Student: Which surface of the target, a DUF305 domain-containing protein from Nibrella, does this small helical binder cover?

Target: MSMTINIKRLYAIGLVGLSLAGFSVSASLAQLKPTPKVSGKTMATAKTGVVADQLMESVTHMMDKLNTMRFSGDPDFDYVFMVRTHHLAEIDLSQEVVNTVKSDSLQQLATALINRKQKEVNQLEDALKQIRPSRANQAFVQAQNQQLAAMKLNFQNGMLEKKLTGRVDEDYATIMLEHQRDAIDMTQNYLKYGKNQNLLALARQLLANAQADTRQFKTLVKQEKIGN

Starting binder: MRRKRTREEIEEIAEEVLEELRKEAEEFRKEEGDMDDKEYRRFLRMFLLTVVVLFSDFTLEDKKAFVREVLAELGEEELYEELAKDVDYLR

Predicted structure:
Amino acid sequence: MSMTINIKRLYAIGLVGLSLAGFSVSASLAQLKPTPKVSGKTMATAKTGVVADQLMESVTHMMDKLNTMRFSGDPDFDYVFMVRTHHLAEIDLSQEVVNTVKSDSLQQLATALINRKQKEVNQLEDALKQIRPSRANQAFVQAQNQQLAAMKLNFQNGMLEKKLTGRVDEDYATIMLEHQRDAIDMTQNYLKYGKNQNLLALARQLLANAQADTRQFKTLVKQEKIGN
Amino acid sequence: MRRKRTREEIEEIAEEVLEELRKEAEEFRKEEGDMDDKEYRRFLRMFLLTVVVLFSDFTLEDKKAFVREVLAELGEEELYEELAKDVDYLR
Repeated sequence: MSMTINIKRLYAIGLVGLSLAGFSVSASLAQLKPTPKVSGKTMATAKTGVVADQLMESVTHMMDKLNTMRFSGDPDFDYVFMVRTHHLAEIDLSQEVVNTVKSDSLQQLATALINRKQKEVNQLEDALKQIRPSRANQAFVQAQNQQLAAMKLNFQNGMLEKKLTGRVDEDYATIMLEHQRDAIDMTQNYLKYGKNQNLLALARQLLANAQADTRQFKTLVKQEKIGN
Repeated sequence: MRRKRTREEIEEIAEEVLEELRKEAEEFRKEEGDMDDKEYRRFLRMFLLTVVVLFSDFTLEDKKAFVREVLAELGEEELYEELAKDVDYLR
């Protein structure tokens, strides 16, 4: 029995990826579009502001990527690409606001999320080295398409934008809570279909982390009266 | 930091990756059975996008040049436009 199939794939990827040493944070360096500036020429746009505009553009960019990706139907492979893209979007959003949020506790949370989610991206990329390709699972494909359709309605159909107030702390928390809901849903779907044991173990940890993040955001919003 | 690769560097990397692609395709056939053309193109795409994600020190243009070179060596040049779009949406 070939116990080494994932090892051979990892070795093949490792040979090509030897130049990856010391570049584990490259996800933040490979952005496809520059950080947006203040929308229009209006100083201090009271309702949306520079931060709200940047957050909406970053979210739309993420959804454009997810809607355009041609997923393979392999649950292990597709989960890595979907969650990696989602994580990178969360890192970008948090980096856009980390020096602008007014709550010290929220700034500390954003900083911690940037660092932890970068480590999780690295773990997802390491898992990708160990995934063996398999044939498409149509039940997984259907569940994934339903998930993406729900995210499109939430993020791109004006529903999220209507919840934004132009106050940075509120808007960041609102958007991040939606992100954690999506991460939870994506990961729960994956856990029904995943096959790679290392990736399944990582996914269980990512699920727990997203649930903890949800609680942290909700607690900070309540305790500091963000949005009151 | 990222630097632009020469054509010769891209070709050398493509040759190394092609050797590994052949090994991975053989392992796939042992475990999953033979692939028709549609299944092979799906496998090829999964493999190339995996490599592109791990090429963190490549520029976007070098990632595309790499994909073009591998496809040319495989006689699959017609797949380039769709794979180049995939590369645009990966970081």

Tutor: It covers a helical patch containing the target's Phe77, Phe81 and Leu128, flanked by two loops, one carrying Arg70 and Ser72, the other running from Arg132 to Arg135. All structures and binding effects here come from prediction, not laboratory measurement. Each step mutates the binder and is compared with the parent, the best design so far.

Student: What do Glu24Ile, Glu27Met and Asp86Phe do together?

Tutor: They bring a large predicted loss. In the binder's first helix, Ile24 grazes the target and Met27 rests against its Arg132. In the fourth, Phe86 trades a salt bridge with the target's Arg70 for packing against Thr68 and Met69. The binder docks differently, and no single mutation can be blamed.

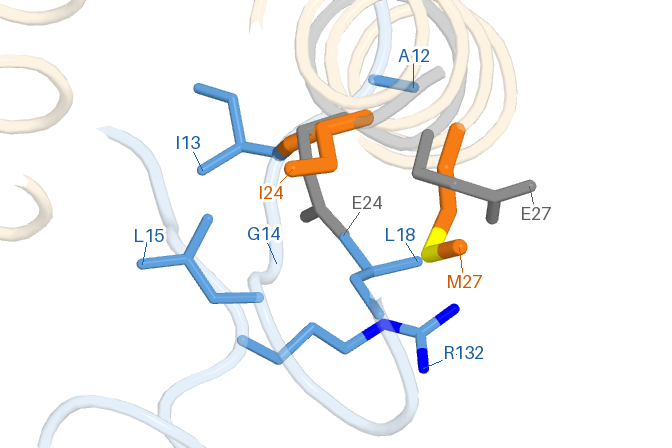
Glu24Ile and Glu27Met near Leu15, Leu18 and Arg132, with the old binder overlaid on the new pose, old side chains gray, new ones orange and target residues blue. The close-ups each come from a single predicted structure, whose polar contacts are dashed; only those that persist from model to model count as bonds in the text.

Student: And Glu20Asn, Met46Leu and Val53Ala?

Tutor: These are expected to reduce affinity sharply. Asn20 gains a hydrogen bond to the target's Gly17 backbone, but in the binder's second helix, Leu46 loses the target's Asp74 and Pro133, while Ala53 gives up snug contact with Phe81, Arg84, Glu125 and Leu128. Branched leucine and tiny alanine probably fill this surface less well.

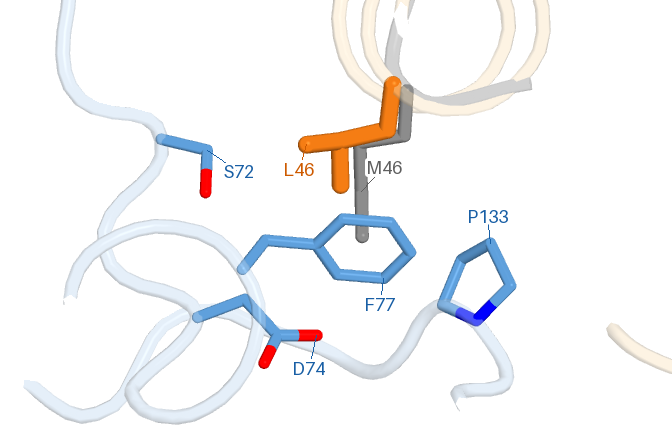
Met46Leu beside the target's Ser72, Asp74, Phe77 and Pro133.

Student: What about Arg45Gln, in the second helix?

Tutor: That is a predicted loss. Glutamine keeps the hydrogen bond to the target's Arg70 backbone, adds another to that residue and removes a clash of positive charges, so local contacts don't explain it. The binder shifts, though, and its Arg42 lets go of the target's Ser134 and Arg135, which may matter.

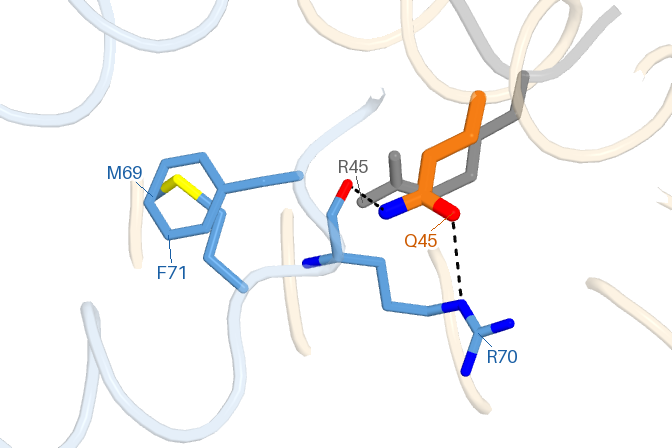
Arg45Gln beside the target's Arg70.

Student: How does Lys23Glu fare?

Tutor: Predicted affinity is about unchanged. This first-helix position goes from no stable contact to a salt bridge with the target's Arg9, but an exposed ion pair may be worth little in water. The parent stays.

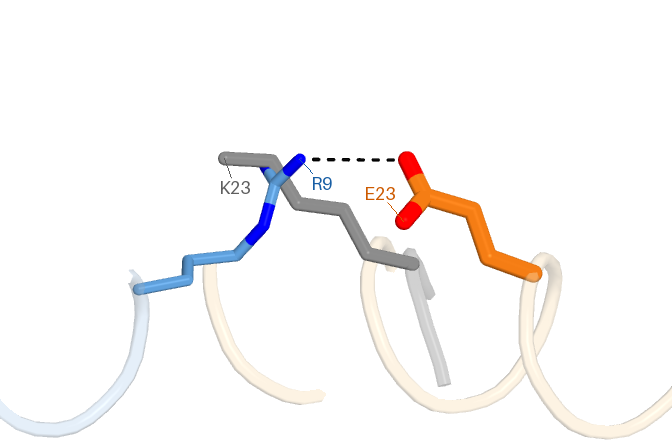
Lys23Glu with the target's Arg9.

Student: Next, Arg42Gln, Leu60Ile and Arg91Leu?

Tutor: The trio is expected to reduce affinity. The binder's Arg42 bridges both target loops, hydrogen bonding to the backbones of Ser72 and Ser134, whereas shorter glutamine only brushes the first loop. The terminal Leu91 loses arginine's salt bridge with the target's Asp92, and position 60 has no stable contact either way. Both lost links could contribute.

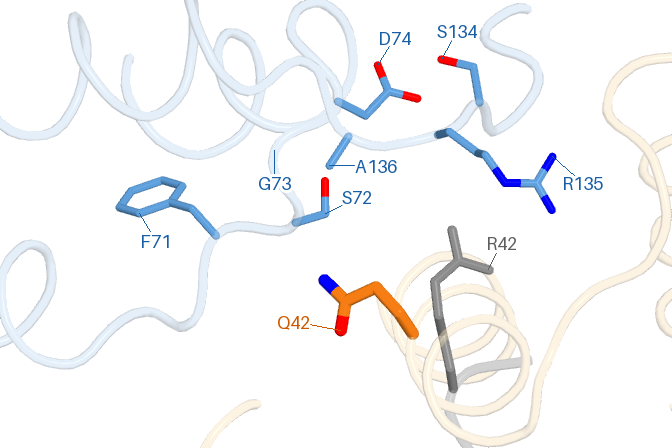
Arg42Gln near the target's Ser72, Ser134 and Arg135.

Student: What happens with Arg45Leu?

Tutor: A large loss is predicted. Leucine still lies against the target's Arg70 but cannot hydrogen bond to its backbone, and the binder's Arg91 loses its salt bridge as the pose moves. Since glutamine also falls short, arginine's length and polar tip may both count.

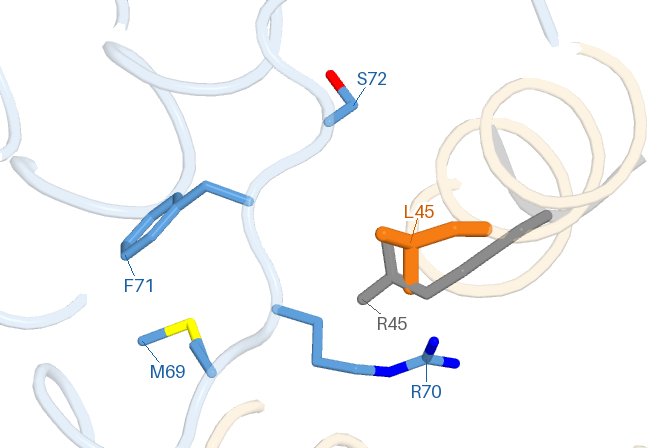
Arg45Leu beside the target's Arg70 and Ser72.

Student: And Arg42Tyr?

Tutor: It is expected to reduce affinity greatly. The ring touches the target's Ser72 but makes neither backbone hydrogen bond, and the binder's Asp86 parts from the target's Arg70. This single mutation suggests that tying the loops together takes arginine's flexible reach and multiple hydrogen bond donors.

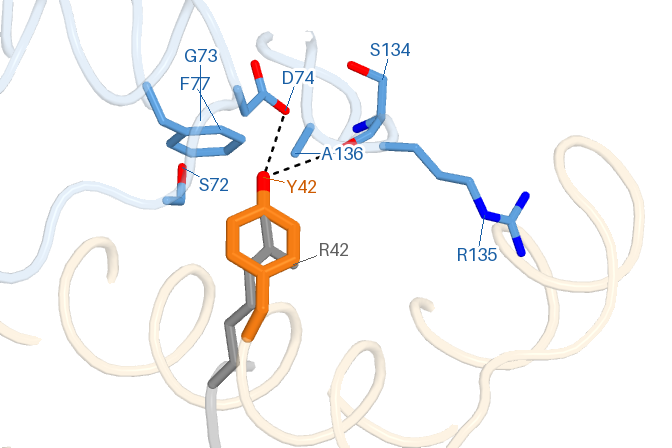
Arg42Tyr near the target's Ser72, Ser134 and Arg135.

Student: What of Glu31Leu, Met46Lys and Arg91Tyr?

Tutor: Together they give a large predicted loss. Leu31 forfeits a salt bridge with the target's Arg132, and Tyr91 one with Asp92. Lys46 pairs with the target's Asp74 and bonds to the Ser134 backbone, but the binder's Arg42 loses both backbone bonds. A second positive charge there may displace it, though the mutations aren't separated.

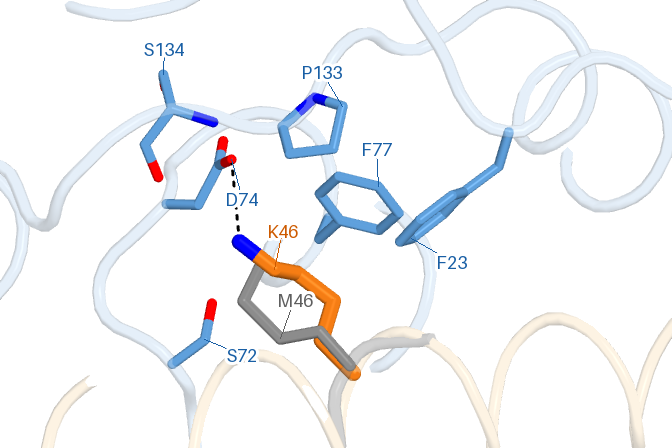
Met46Lys near the target's Asp74, Phe77 and Ser134, with the old binder overlaid on the new pose.

Student: Does Glu27Asp matter?

Tutor: Essentially no change is predicted. This first-helix side chain skims the target's Ser2 before and Arg132 after, so shortening it presumably costs little.

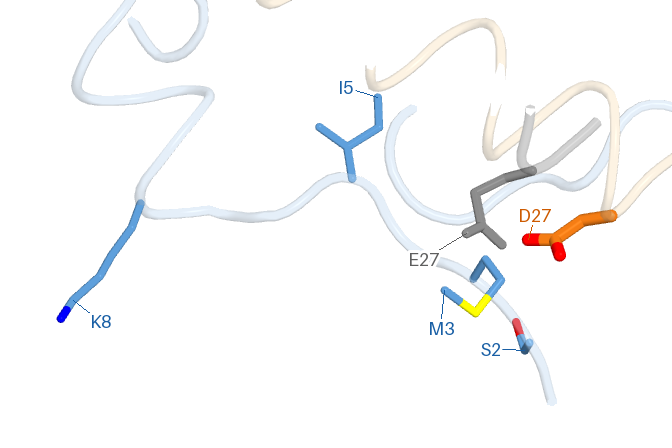
Glu27Asp with the target's Ser2, Met3, Ile5 and Lys8.

Student: And its neighbor, Phe28Tyr?

Tutor: This is a predicted gain and becomes the parent. The ring stays against the target's Pro133 and Ser134, while the binder's Glu39 takes up packing against Arg135. A hydroxyl may suit this polar loop, but it makes no evident hydrogen bond, so the cause is uncertain.

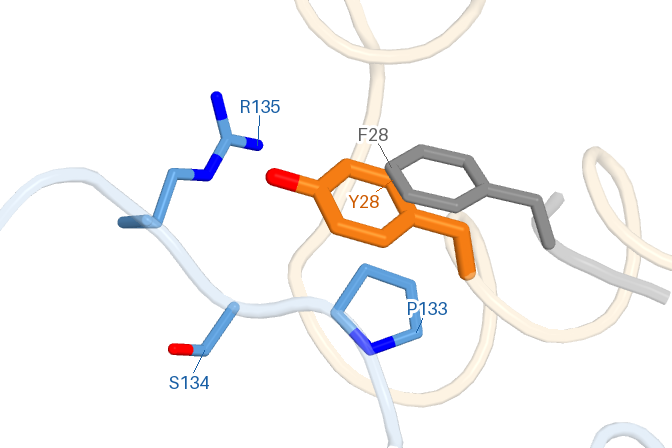
Phe28Tyr against the target's Pro133, Ser134 and Arg135.

Student: What does Glu24Lys do to that parent?

Tutor: Expected affinity stays roughly level. The side chain leaves the target's Met3 and just reaches Lys129. Tolerating a charge reversal suggests a peripheral position.

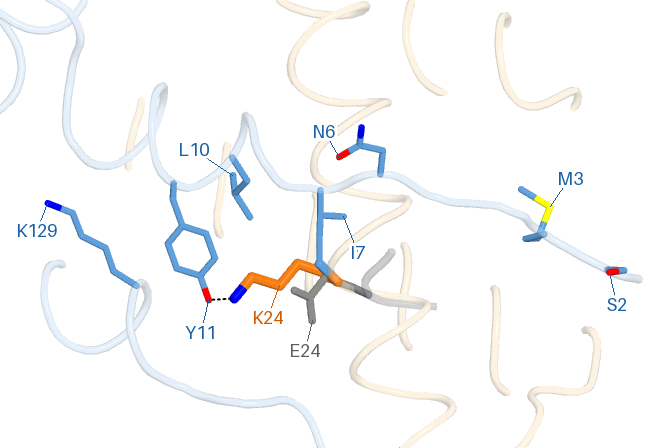
Glu24Lys with the target's Met3 and Lys129.

Student: How about Lys23Glu with Phe55Arg and Asp86Gln?

Tutor: The combination is expected to enhance affinity, and all three carry forward. Glu23 replaces a repulsion from the target's Arg9 with a hydrogen bond to Asn6. Arg55, in a binder loop, leaves the target's Gly14 and grazes Val16 and Leu18. Gln86 lies against the target's Arg70 without the salt bridge. Lys23Glu alone was neutral in an earlier parent, so the credit remains shared.

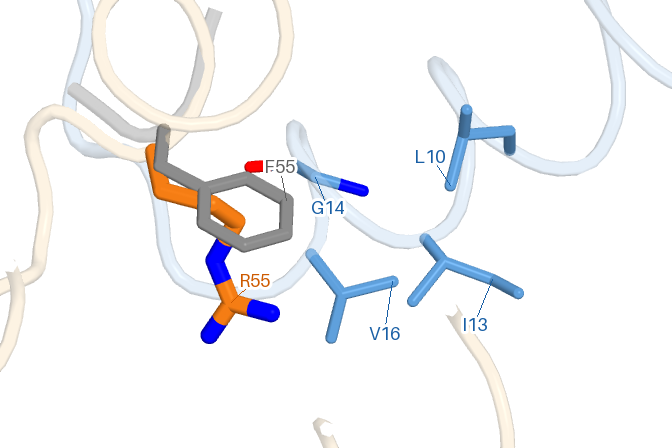
Phe55Arg near the target's Gly14 and Val16.

Student: And Asp34Pro, in the loop after the first helix?

Tutor: It comes out about neutral in the predictions, so Asp34 stays. Both residues hydrogen bond to the target's Arg135 through their backbone, which likely makes the side chain secondary.

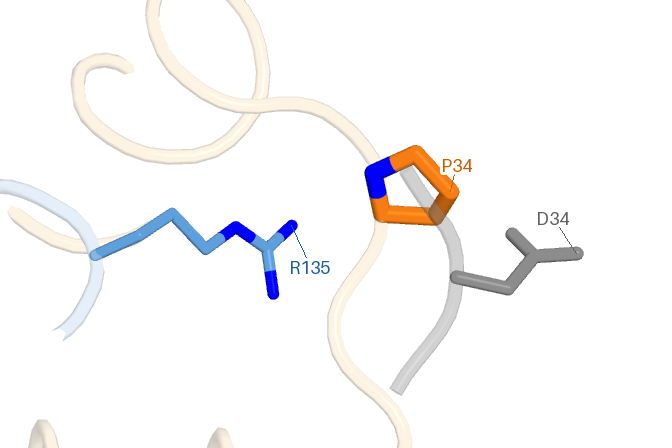
Asp34Pro beside the target's Arg135.

Student: What follows from Arg2Phe, Tyr28Trp and Ser56Ile?

Tutor: A large predicted loss follows. Phe2 and Ile56 make no lasting contact. Trp28 touches the target's Pro133 and Arg135 but leaves Ser134, and the binder's Gly33 and Asp34 lose their backbone bonds to Arg135. The bigger ring may pry these loops apart, although it isn't tested alone.

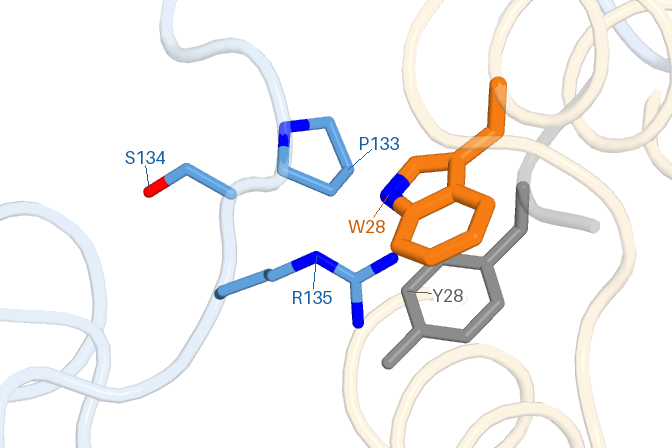
Tyr28Trp against the target's Pro133, Ser134 and Arg135.

Student: And Gly33Asp, Asp34Glu and Val53Lys?

Tutor: They are expected to reduce affinity severely. No reliable pose emerges, so the new contacts are unknown. In the parent, positions 33 and 34 hold the target's Arg135, and Val53 nestles against its Phe81 and Leu128. Burying a lysine there or losing glycine's flexibility could each be costly.

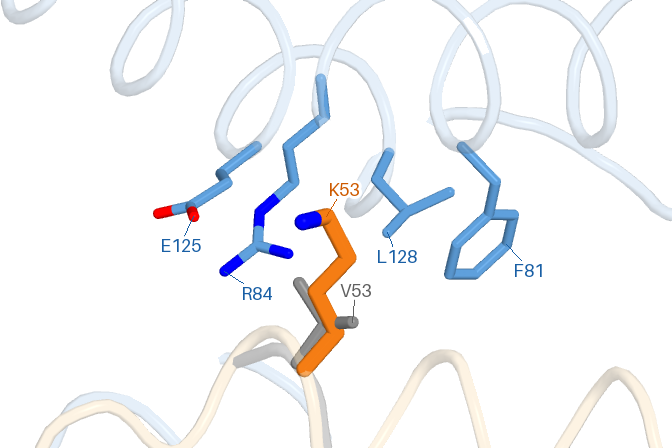
Val53Lys, overlaid on the parent's pose, among the target's Phe81, Arg84, Glu125 and Leu128.

Student: What about Glu20Ile, Glu24Arg and Gly33Ser?

Tutor: The predicted loss is large, and the binder sits differently. Ile20 loses the target's Asn6 and Leu10, and Arg24 leaves Ile7 to skim Lys129. Ser33 still hydrogen bonds to the target's Arg135, but glycine's backbone bond is gone. That may disturb the loop, though any of the three could contribute.

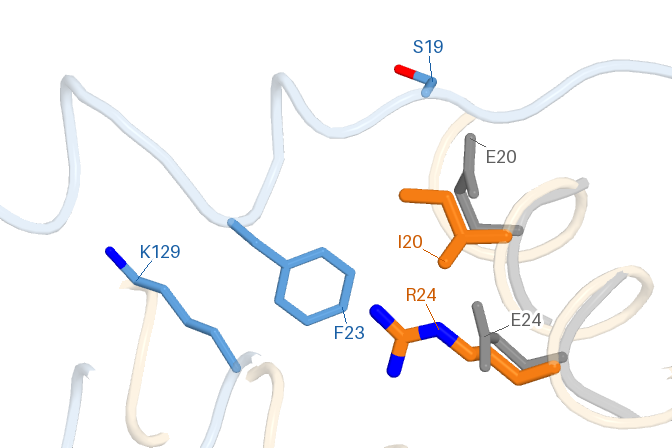
Glu24Arg and Glu20Ile with the target's Ser19, Phe23 and Lys129, the old binder overlaid on the new pose.

Student: Which design is best overall?

Tutor: The one carrying Lys23Glu, Phe28Tyr, Phe55Arg and Asp86Gln. It is a predicted gain over the start, with a confidently modelled interface.

Final binder: MRRKRTREEIEEIAEEVLEELREEAEEYRKEEGDMDDKEYRRFLRMFLLTVVVLRSDFTLEDKKAFVREVLAELGEEELYEELAKQVDYLR

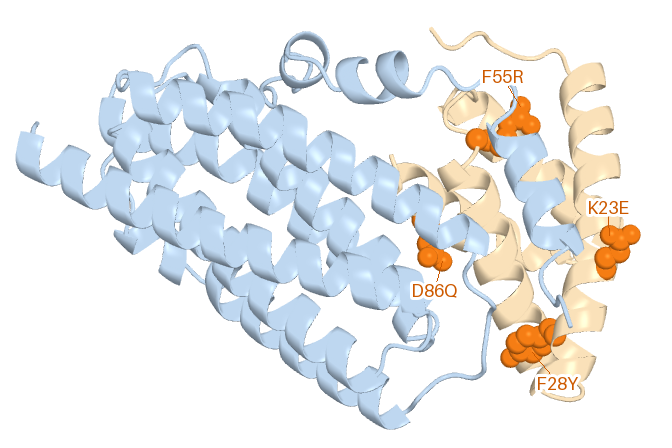
The final complex, with the target pale blue, the binder pale orange and side chains that differ from the start as orange spheres.

Student: So what does this target want from a binder?

Tutor: The predictions favor a hydrophobic second helix, with the binder's Met46, Leu49 and Val53 covering the target's Phe77, Phe81 and Leu128. They favor arginine at binder position 42, bonding to the backbones of both target loops, and at 45, alongside the target's Arg70 despite the shared charge.

Around the other loop, they favor tyrosine at binder position 28 against the target's Pro133, acidic Glu31 and Glu39 paired with its Arg132 and Arg135, and a binder backbone at 32 to 34 that can hold Arg135. Glu23, Arg55 and Gln86 are supported only as a set.

They argue most directly against tyrosine at 42 and glutamine or leucine at 45. Leucine or lysine at 46, alanine or lysine at 53, tryptophan at 28 and replacing Gly33 also look unfavorable, though only in combinations. Adding a salt bridge does not by itself ensure a predicted gain.